User: The target is the MTTase N-terminal domain of tRNA-2-methylthio-N(6)-dimethylallyladenosine synthase from Desulfitobacterium hafniense.

Target sequence: KKVVTLAYGCQMSERDADTLTEISSQKGYVRSQELEQADLIIVNTCCVRESAENKILGKIGELKHLKEANPQLKIAISGCMVQQPGALERLRKRAPHVDIWAGTHNIHEFQRLLEEAEE

Starting nanobody, numbered sequentially: QVQLVESGGGLVQSGDSLRLSCTASGRYFGRYFVGWYRQAPGKRRELVADITSSGRTNYADSVKGRFTISRDNTKDTVYLQMNSLKPEDTAVYYCNALDYEELKTYWGKGTQVTVSS

The predicted pose of the binder on its target:
Amino acid sequence: KKVVTLAYGCQMSERDADTLTEISSQKGYVRSQELEQADLIIVNTCCVRESAENKILGKIGELKHLKEANPQLKIAISGCMVQQPGALERLRKRAPHVDIWAGTHNIHEFQRLLEEAEE
Amino acid sequence: QVQLVESGGGLVQSGDSLRLSCTASGRYFGRYFVGWYRQAPGKRRELVADITSSGRTNYADSVKGRFTISRDNTKDTVYLQMNSLKPEDTAVYYCNALDYEELKTYWGKGTQVTVSS
């Protein structure tokens, strides 16, 4: 299984993405840049403003085509965008193709969330 | 479209060094997530090293301490310095680039590295 990580926003976002990739490796995922062959795509963000949120939702929407081509693909969104008050409810409506939402408060629970999405 | 050209491969002896280069044409290369992959005969293509647009690096366990990936965005080039080469490093080495904005990947044609004992 292959994991591709897209880190948007800042250097902190890249560090968090490395952590999520390591957690994924403990579940048998191998780090990859092969976006179209990914079994897991992690989008890690550090944007907090609504205008930046809409841009990231656009990128998440572009990933839908990959899931249509590979129905086994799991898409995870993480970072501070997910942690904002009311964000999860709003984001789930805008991106129903996303399987995993992980805010900064539950990054350590990512392994459990990944296991649940794989079921 | 982006075309990636690898260079620097060749036949060397165990213990030698080689430096591979991956150069992009047609576009600013600095925003790409770039990696070196290799494929030995009869094996799956595997990630060797990668480097983010900000310069953070990652390496396969089999090459840590021996290989170094780096980038020079003024030349639109990513390098793989391969030291202490072993026969098991023999493979075709491919450059890959992921464009975060267009969500597309590009592959080079590969360069052969052969390490004799």

Expert: Every structure and outcome here is a computed prediction, unconfirmed by experiment.

User: The first trial makes D50P and L98F. Binder Asp50 in CDR2 forms a salt bridge with target Arg31, and Leu98 in CDR3 rests against target Leu35. Is binding lost?

Expert: Yes, predicted binding declines sharply, and the parent sequence stays. No reliable pose emerges. Proline removes the charge facing Arg31 and may distort the backbone, though the bulkier phenylalanine could also contribute.

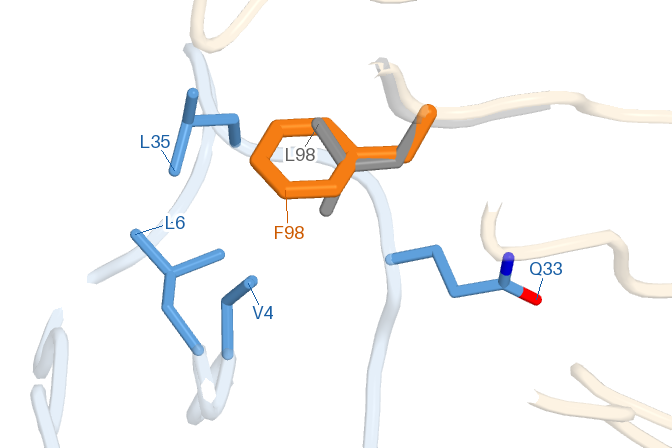
L98F overlaid on the parent's pose, with the old side chain gray, the new one orange, and target Val4, Leu6, Gln33 and Leu35 blue. Only one of the repeated predictions is pictured each time, with dashes for its possible hydrogen bonds; a bond that most other predictions lack is treated as absent in the text.

User: Binder Phe33 in CDR1 lies against target Gln33 and shares a backbone hydrogen bond with it, while Ser54 in CDR2 hydrogen-bonds to target Glu14. Do F33K and S54R compromise binding?

Expert: No, they are a large predicted improvement, and both enter the parent sequence. Lys33 keeps the Gln33 contacts despite the nearby positive charge of target Arg31. Arg54 hydrogen-bonds to the target's Gly9 backbone and lies along Cys10, Gln11 and Glu14. Binder Arg56 also settles against target Asp18, and binder Asn96 bonds to Gln33. Arginine's reach plausibly helps, but neither replacement is tested alone.

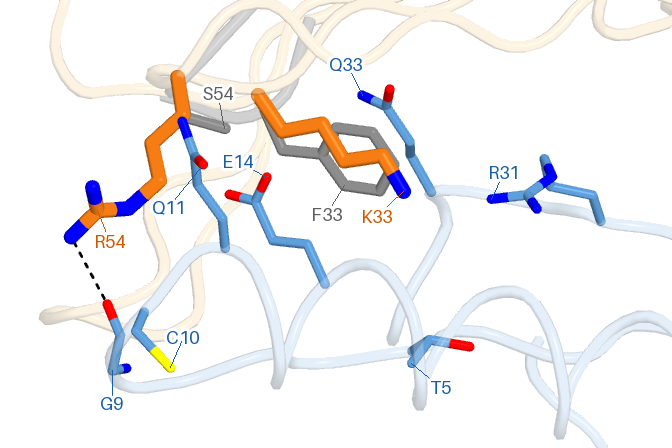
S54R and F33K with target Gly9, Cys10, Gln11, Glu14, Arg31 and Gln33.

User: Binder Tyr100 in CDR3 touches target Leu6, Ala7 and Tyr8, with a backbone hydrogen bond to Tyr8. Evaluate Y100Q: better binder, worse binder, or equivalent?

Expert: A better binder in the prediction, so it is carried forward. Gln100 retains the Leu6 and Tyr8 contacts and hydrogen-bonds to the Ala7 backbone. Pairing its amide with that strand apparently outweighs a lost salt bridge between binder Glu101 and target Lys59, which binder Leu103 now touches.

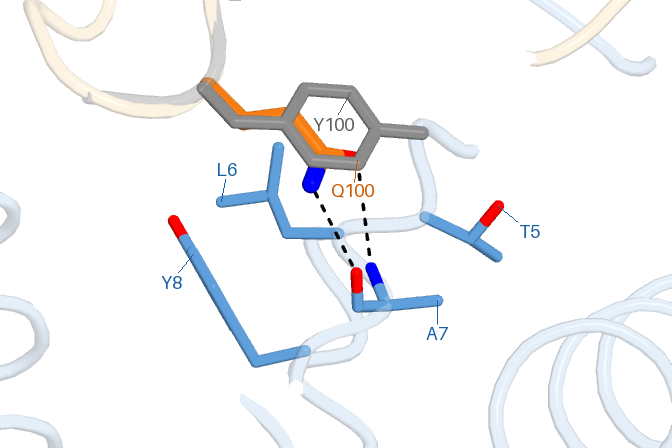
Y100Q with target Leu6, Ala7 and Tyr8.

User: K33Q and Q100W replace the lysine against target Gln33 and the glutamine bonded to target Ala7 and Tyr8. Is binding lost?

Expert: Yes, modelled binding falls steeply, and neither is kept. The binder's new Gln33 still bonds to target Gln33. Trp100 touches target Leu6, Tyr8, Val43 and Lys59 but loses the hydrogen bonds to the strand, suggesting that bulk cannot replace them. Binder Asn58 also loses hydrogen bonds, and either replacement may be responsible.

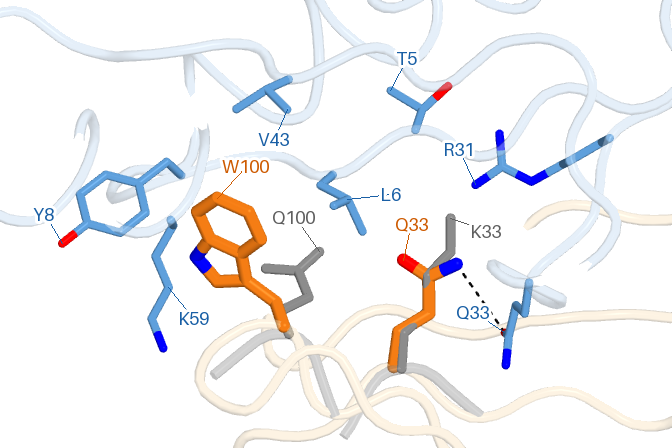
Q100W and K33Q with target Leu6, Tyr8, Gln33, Val43 and Lys59.

User: Binder Val34 in CDR1 only grazes target Gln33, as Ser53 in CDR2 does target Glu14. Do V34I and S53N compromise binding relative to the parent sequence?

Expert: No, predicted binding matches the parent, which stays. Both new residues remain peripheral, probably explaining the tolerance.

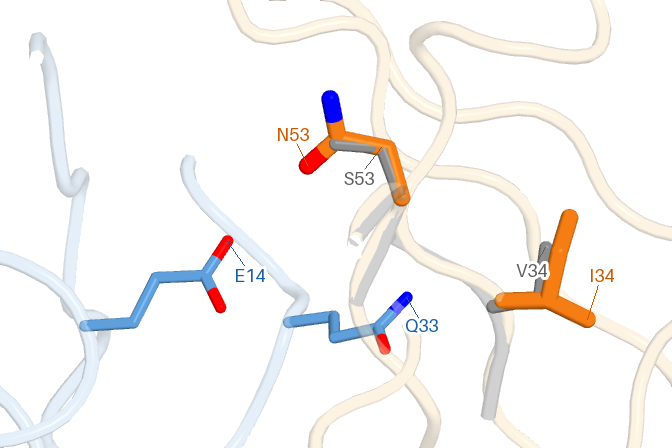
V34I and S53N with target Glu14 and Gln33.

User: Binder Gly35 in CDR1 makes a backbone hydrogen bond to target Gln33. Leu103 in CDR3 nestles among target Leu6, Leu35, Lys59, Glu62 and Leu63. Evaluate G35H with L103G: better, worse, or equivalent?

Expert: A far worse binder by prediction, with no dependable pose, so both are dropped. Glycine at 103 would strip away hydrophobic packing, while histidine at 35 might crowd the interface.

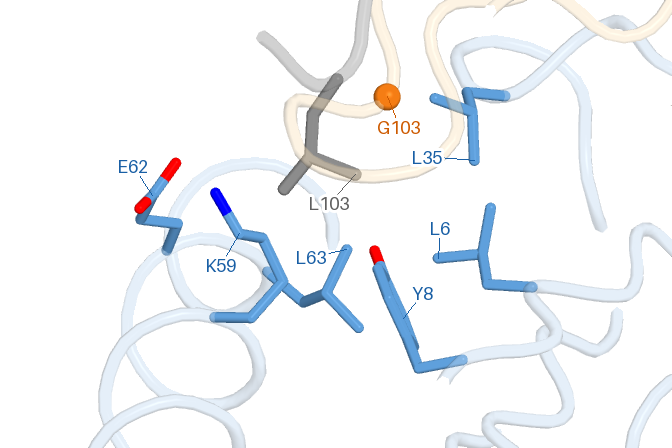
L103G overlaid on the parent's pose, with target Leu6, Leu35, Lys59, Glu62 and Leu63.

User: Binder Phe29 in CDR1 has no consistent target contact. Asn58 in CDR2 hydrogen-bonds to target Asp18 and Arg31 and leans on the latter. Is binding lost with F29I and N58W?

Expert: No, predicted binding is gained, and both join the parent sequence. Ile29 remains uninvolved, while Trp58 gives up the hydrogen bonds and rests against Arg31. Framework Tyr37 gains a bond to target Ser32. An aromatic ring suits arginine's flat, charged group, a plausible explanation, although an indirect effect of Ile29 remains possible.

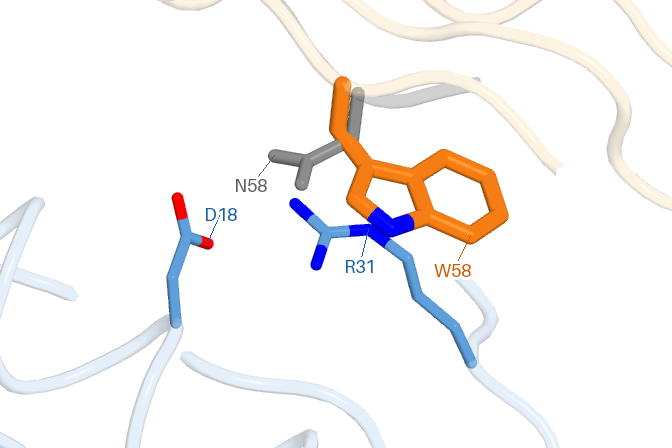
N58W with target Asp18 and Arg31.

User: Binder Lys33 contacts target Gln33 near Arg31, and Thr52 in CDR2 touches and hydrogen-bonds to target Glu14. Do K33S and T52S compromise binding?

Expert: No, computed binding matches the parent, which is retained. Ser33 bonds to Gln33 and Ser52 to Glu14. Relief from charge repulsion may offset the reduced packing and the loss of binder Gly35's backbone bond.

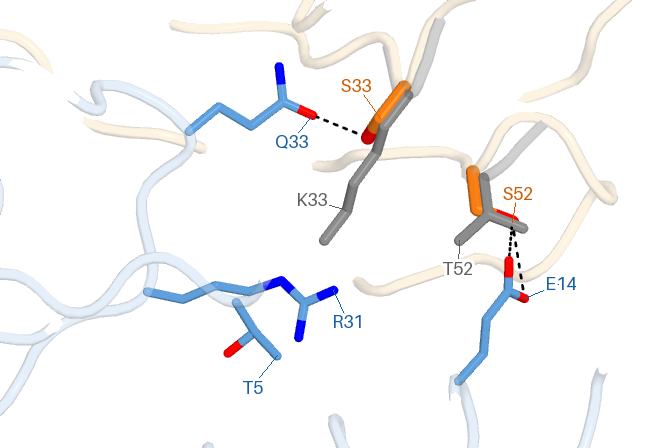
K33S and T52S with target Glu14, Arg31 and Gln33.

User: Binder Val34 skims target Gln33, and Leu103 now sits against target Leu35, Glu62 and Leu63. Evaluate V34L with L103A: better, worse, or equivalent?

Expert: A worse binder as modelled, so neither is adopted. Leu34 remains marginal, while Ala103 scarcely reaches Leu35. Lost hydrophobic packing is the likely cost, though binder Gly35 and Asn96 also lose backbone bonds to Gln33. New polar contacts from binder Glu101 and Thr105 apparently cannot compensate.

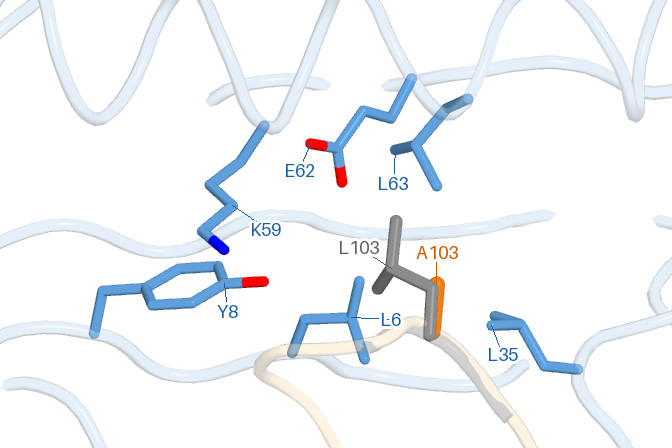
L103A with target Leu35, Glu62 and Leu63.

User: Binder Glu101 in CDR3 has a backbone hydrogen bond with target Lys59, and Leu103 occupies that same patch. Is binding lost with E101D and L103I?

Expert: No, it is predicted to be preserved, and the parent stays. Asp101 keeps the bond. Ile103 touches target Glu62 and Leu63, while binder Thr105 takes up the contact with Leu35. A similarly sized hydrophobic residue seems sufficient.

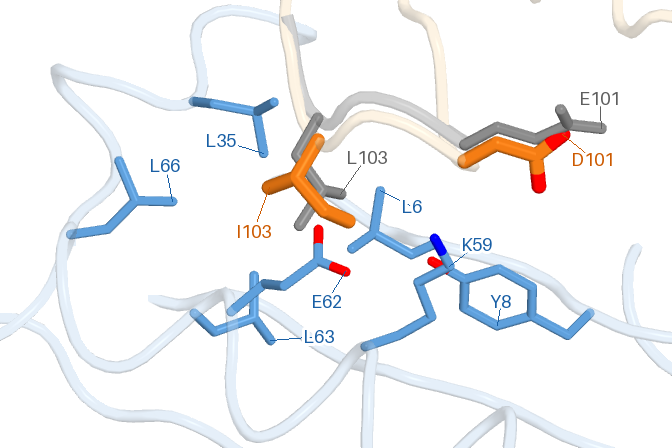
L103I and E101D with target Leu35, Lys59, Glu62 and Leu63.

User: Binder Glu101 bonds to target Lys59, which neighboring Glu102 only brushes. Do E101D and E102R compromise binding?

Expert: No, expected binding is level with the parent, which continues unchanged. Asp101 again keeps the backbone bond, and Arg102 finds no lasting partner, probably why the charge reversal matters little.

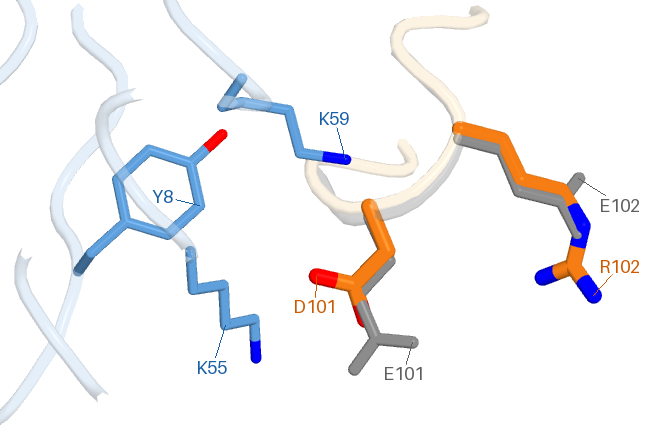
E101D and E102R with target Tyr8, Lys55 and Lys59.

User: Binder Arg54 spans target Gly9, Cys10, Gln11 and Glu14, and Trp58 lies against target Arg31. Evaluate R54H with W58Q: better, worse, or equivalent?

Expert: A worse binder in the prediction, so both are discarded. His54 touches Gln11 and bonds to Glu14 but misses Gly9 and Cys10. Gln58 still touches Arg31 and bonds to target Asp18. The new bonds apparently cannot make up for the shorter reach, the missing tryptophan ring, or both.

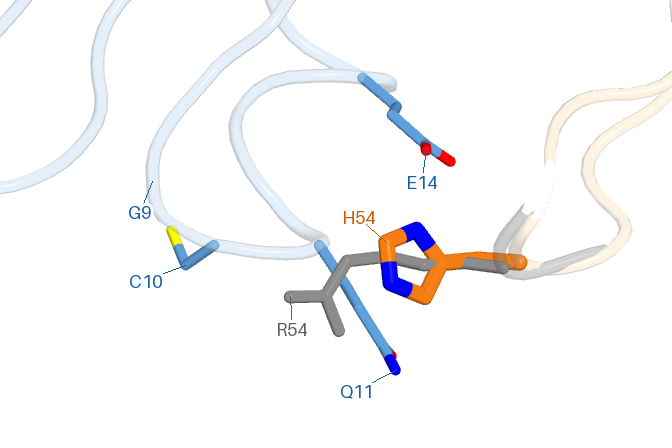
R54H with target Gly9, Cys10, Gln11 and Glu14.

User: E101Y and L103R replace the glutamate bonded to target Lys59 and the leucine against target Leu35, Glu62 and Leu63. Is binding lost?

Expert: Yes, predicted binding declines greatly, and the parent stands. Tyr101 trades its bond for contact with target Tyr8. Arg103 keeps leucine's neighbors and forms a salt bridge with Glu62, but brings positive charge near Lys59. Binder Leu98 and Gln100 lose packing too. Charge in a partly hydrophobic patch, the bulky tyrosine, or both may unsettle CDR3.

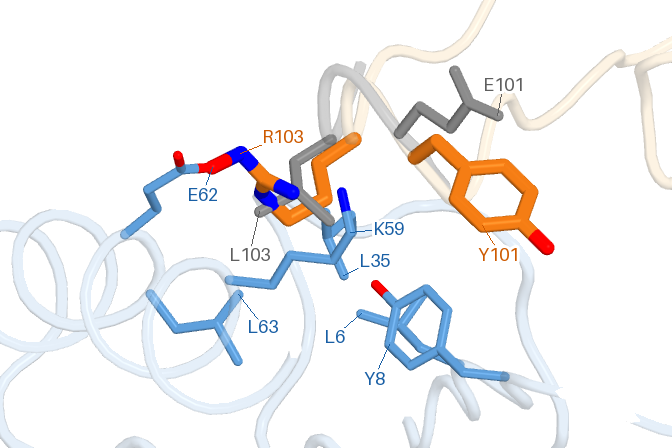
L103R and E101Y with target Tyr8, Leu35, Lys59, Glu62 and Leu63.

User: Binder Val34 lightly touches target Gln33, and Asp50 pairs with target Arg31. Do V34R and D50N compromise binding?

Expert: Yes, severely in the prediction, which yields no trustworthy pose. Neither is kept. Neutral asparagine cannot form the salt bridge, and arginine at 34, a position that usually faces the nanobody core, may disturb the fold.

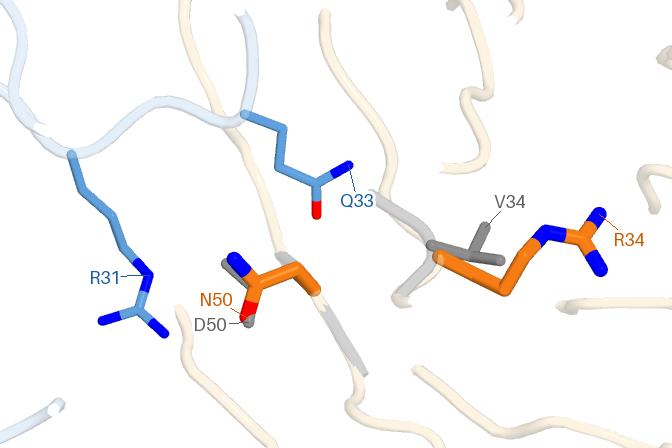
D50N and V34R overlaid on the parent's pose, with target Arg31 and Gln33.

User: Binder Thr52 bonds to target Glu14, while Arg54 bonds to target Gly9 and lies along Cys10, Gln11 and Glu14. Is binding lost with T52S and R54Y?

Expert: No, modelled binding is preserved, and the parent remains. Ser52 keeps its bond. Tyr54 covers Cys10, Gln11 and Glu14 without bonding to Gly9, suggesting that coverage matters more here than positive charge.

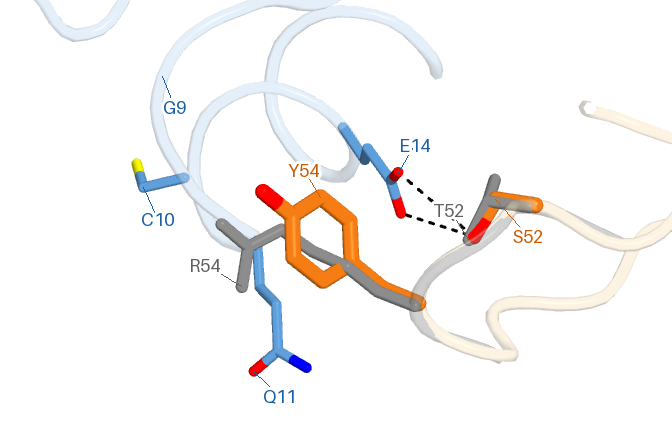
R54Y and T52S with target Gly9, Cys10, Gln11 and Glu14.

User: Binder Asp50 and Thr52 engage target Arg31 and Glu14, respectively. Evaluate D50S with T52S: better, worse, or equivalent?

Expert: A worse binder as computed, so the pair is dropped. Ser52 still bonds to Glu14, but Ser50 loses the salt bridge and only grazes target Gln33, whose backbone bonds with binder Gly35 and Asn96 disappear. Since T52S is tolerated in other pairings, D50S is the likelier cause.

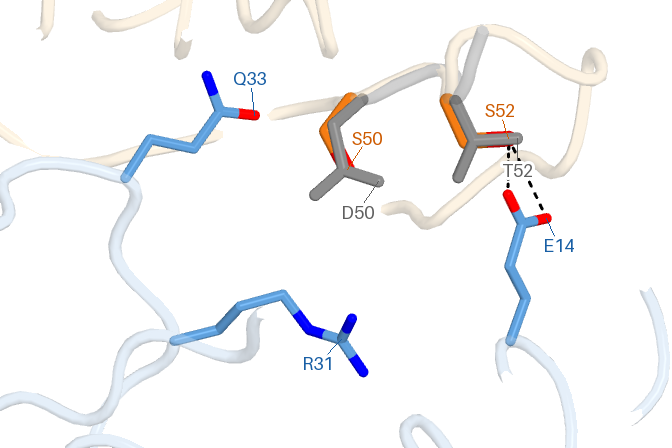
T52S and D50S with target Glu14, Arg31 and Gln33.

User: Binder Thr52 bonds to target Glu14, and Thr105 in CDR3 just brushes target Gln33 and Leu35. Do T52S and T105S compromise binding?

Expert: No, predicted binding matches the parent, which stays. Ser52 holds its bond and Ser105 skims Gln33, so both threonine methyl groups seem dispensable.

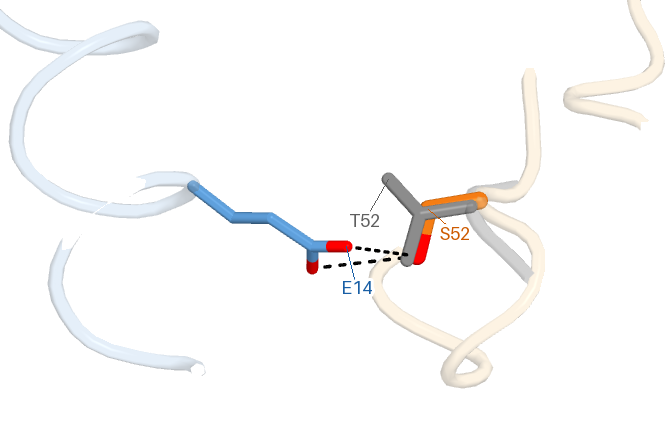
T52S with target Glu14.

User: Which design is best overall, and what does this target want from a binder?

Expert: The best carries F29I, F33K, S54R, N58W and Y100Q. Its interface is confidently modelled, and its predicted binding is far better than the starting nanobody's.

Final sequence: QVQLVESGGGLVQSGDSLRLSCTASGRYIGRYKVGWYRQAPGKRRELVADITSRGRTWYADSVKGRFTISRDNTKDTVYLQMNSLKPEDTAVYYCNALDQEELKTYWGKGTQVTVSS

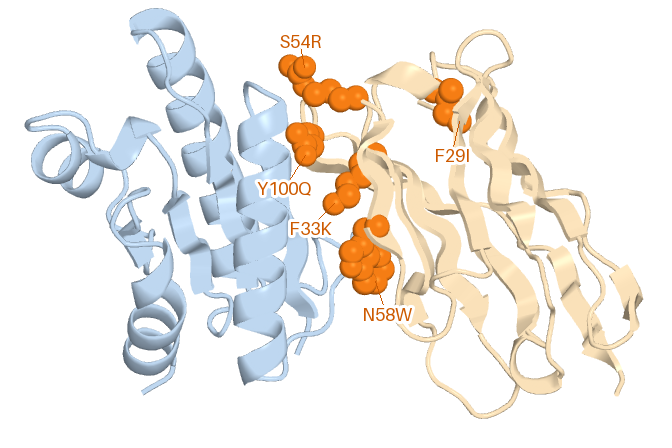
The final complex, with the target pale blue, the binder pale orange and the changed side chains as orange spheres.

The predictions favor meeting target Arg31 with an acidic Asp50 and an aromatic Trp58. They favor a long or large side chain at binder position 54, arginine or tyrosine, covering target Cys10, Gln11 and Glu14. Threonine or serine at 52 supplies a hydroxyl for Glu14, and binder Arg56, never varied, pairs with target Asp18.

In CDR3, they favor Gln100 bonding to the target backbone at Ala7 and Tyr8, and leucine or isoleucine at 103 against the patch around target Leu63. Binder Lys33, Gly35, Tyr37 and Asn96 hold target Gln33 in a hydrogen-bond network, while binder positions 53, 102 and 105 tolerate the replacements tried.

The predictions disfavor removing the charge at 50, shrinking or charging 103, and placing tryptophan at 100, histidine at 35 or arginine at 34. Only Y100Q is tested alone, so the other preferences are inferred from paired replacements.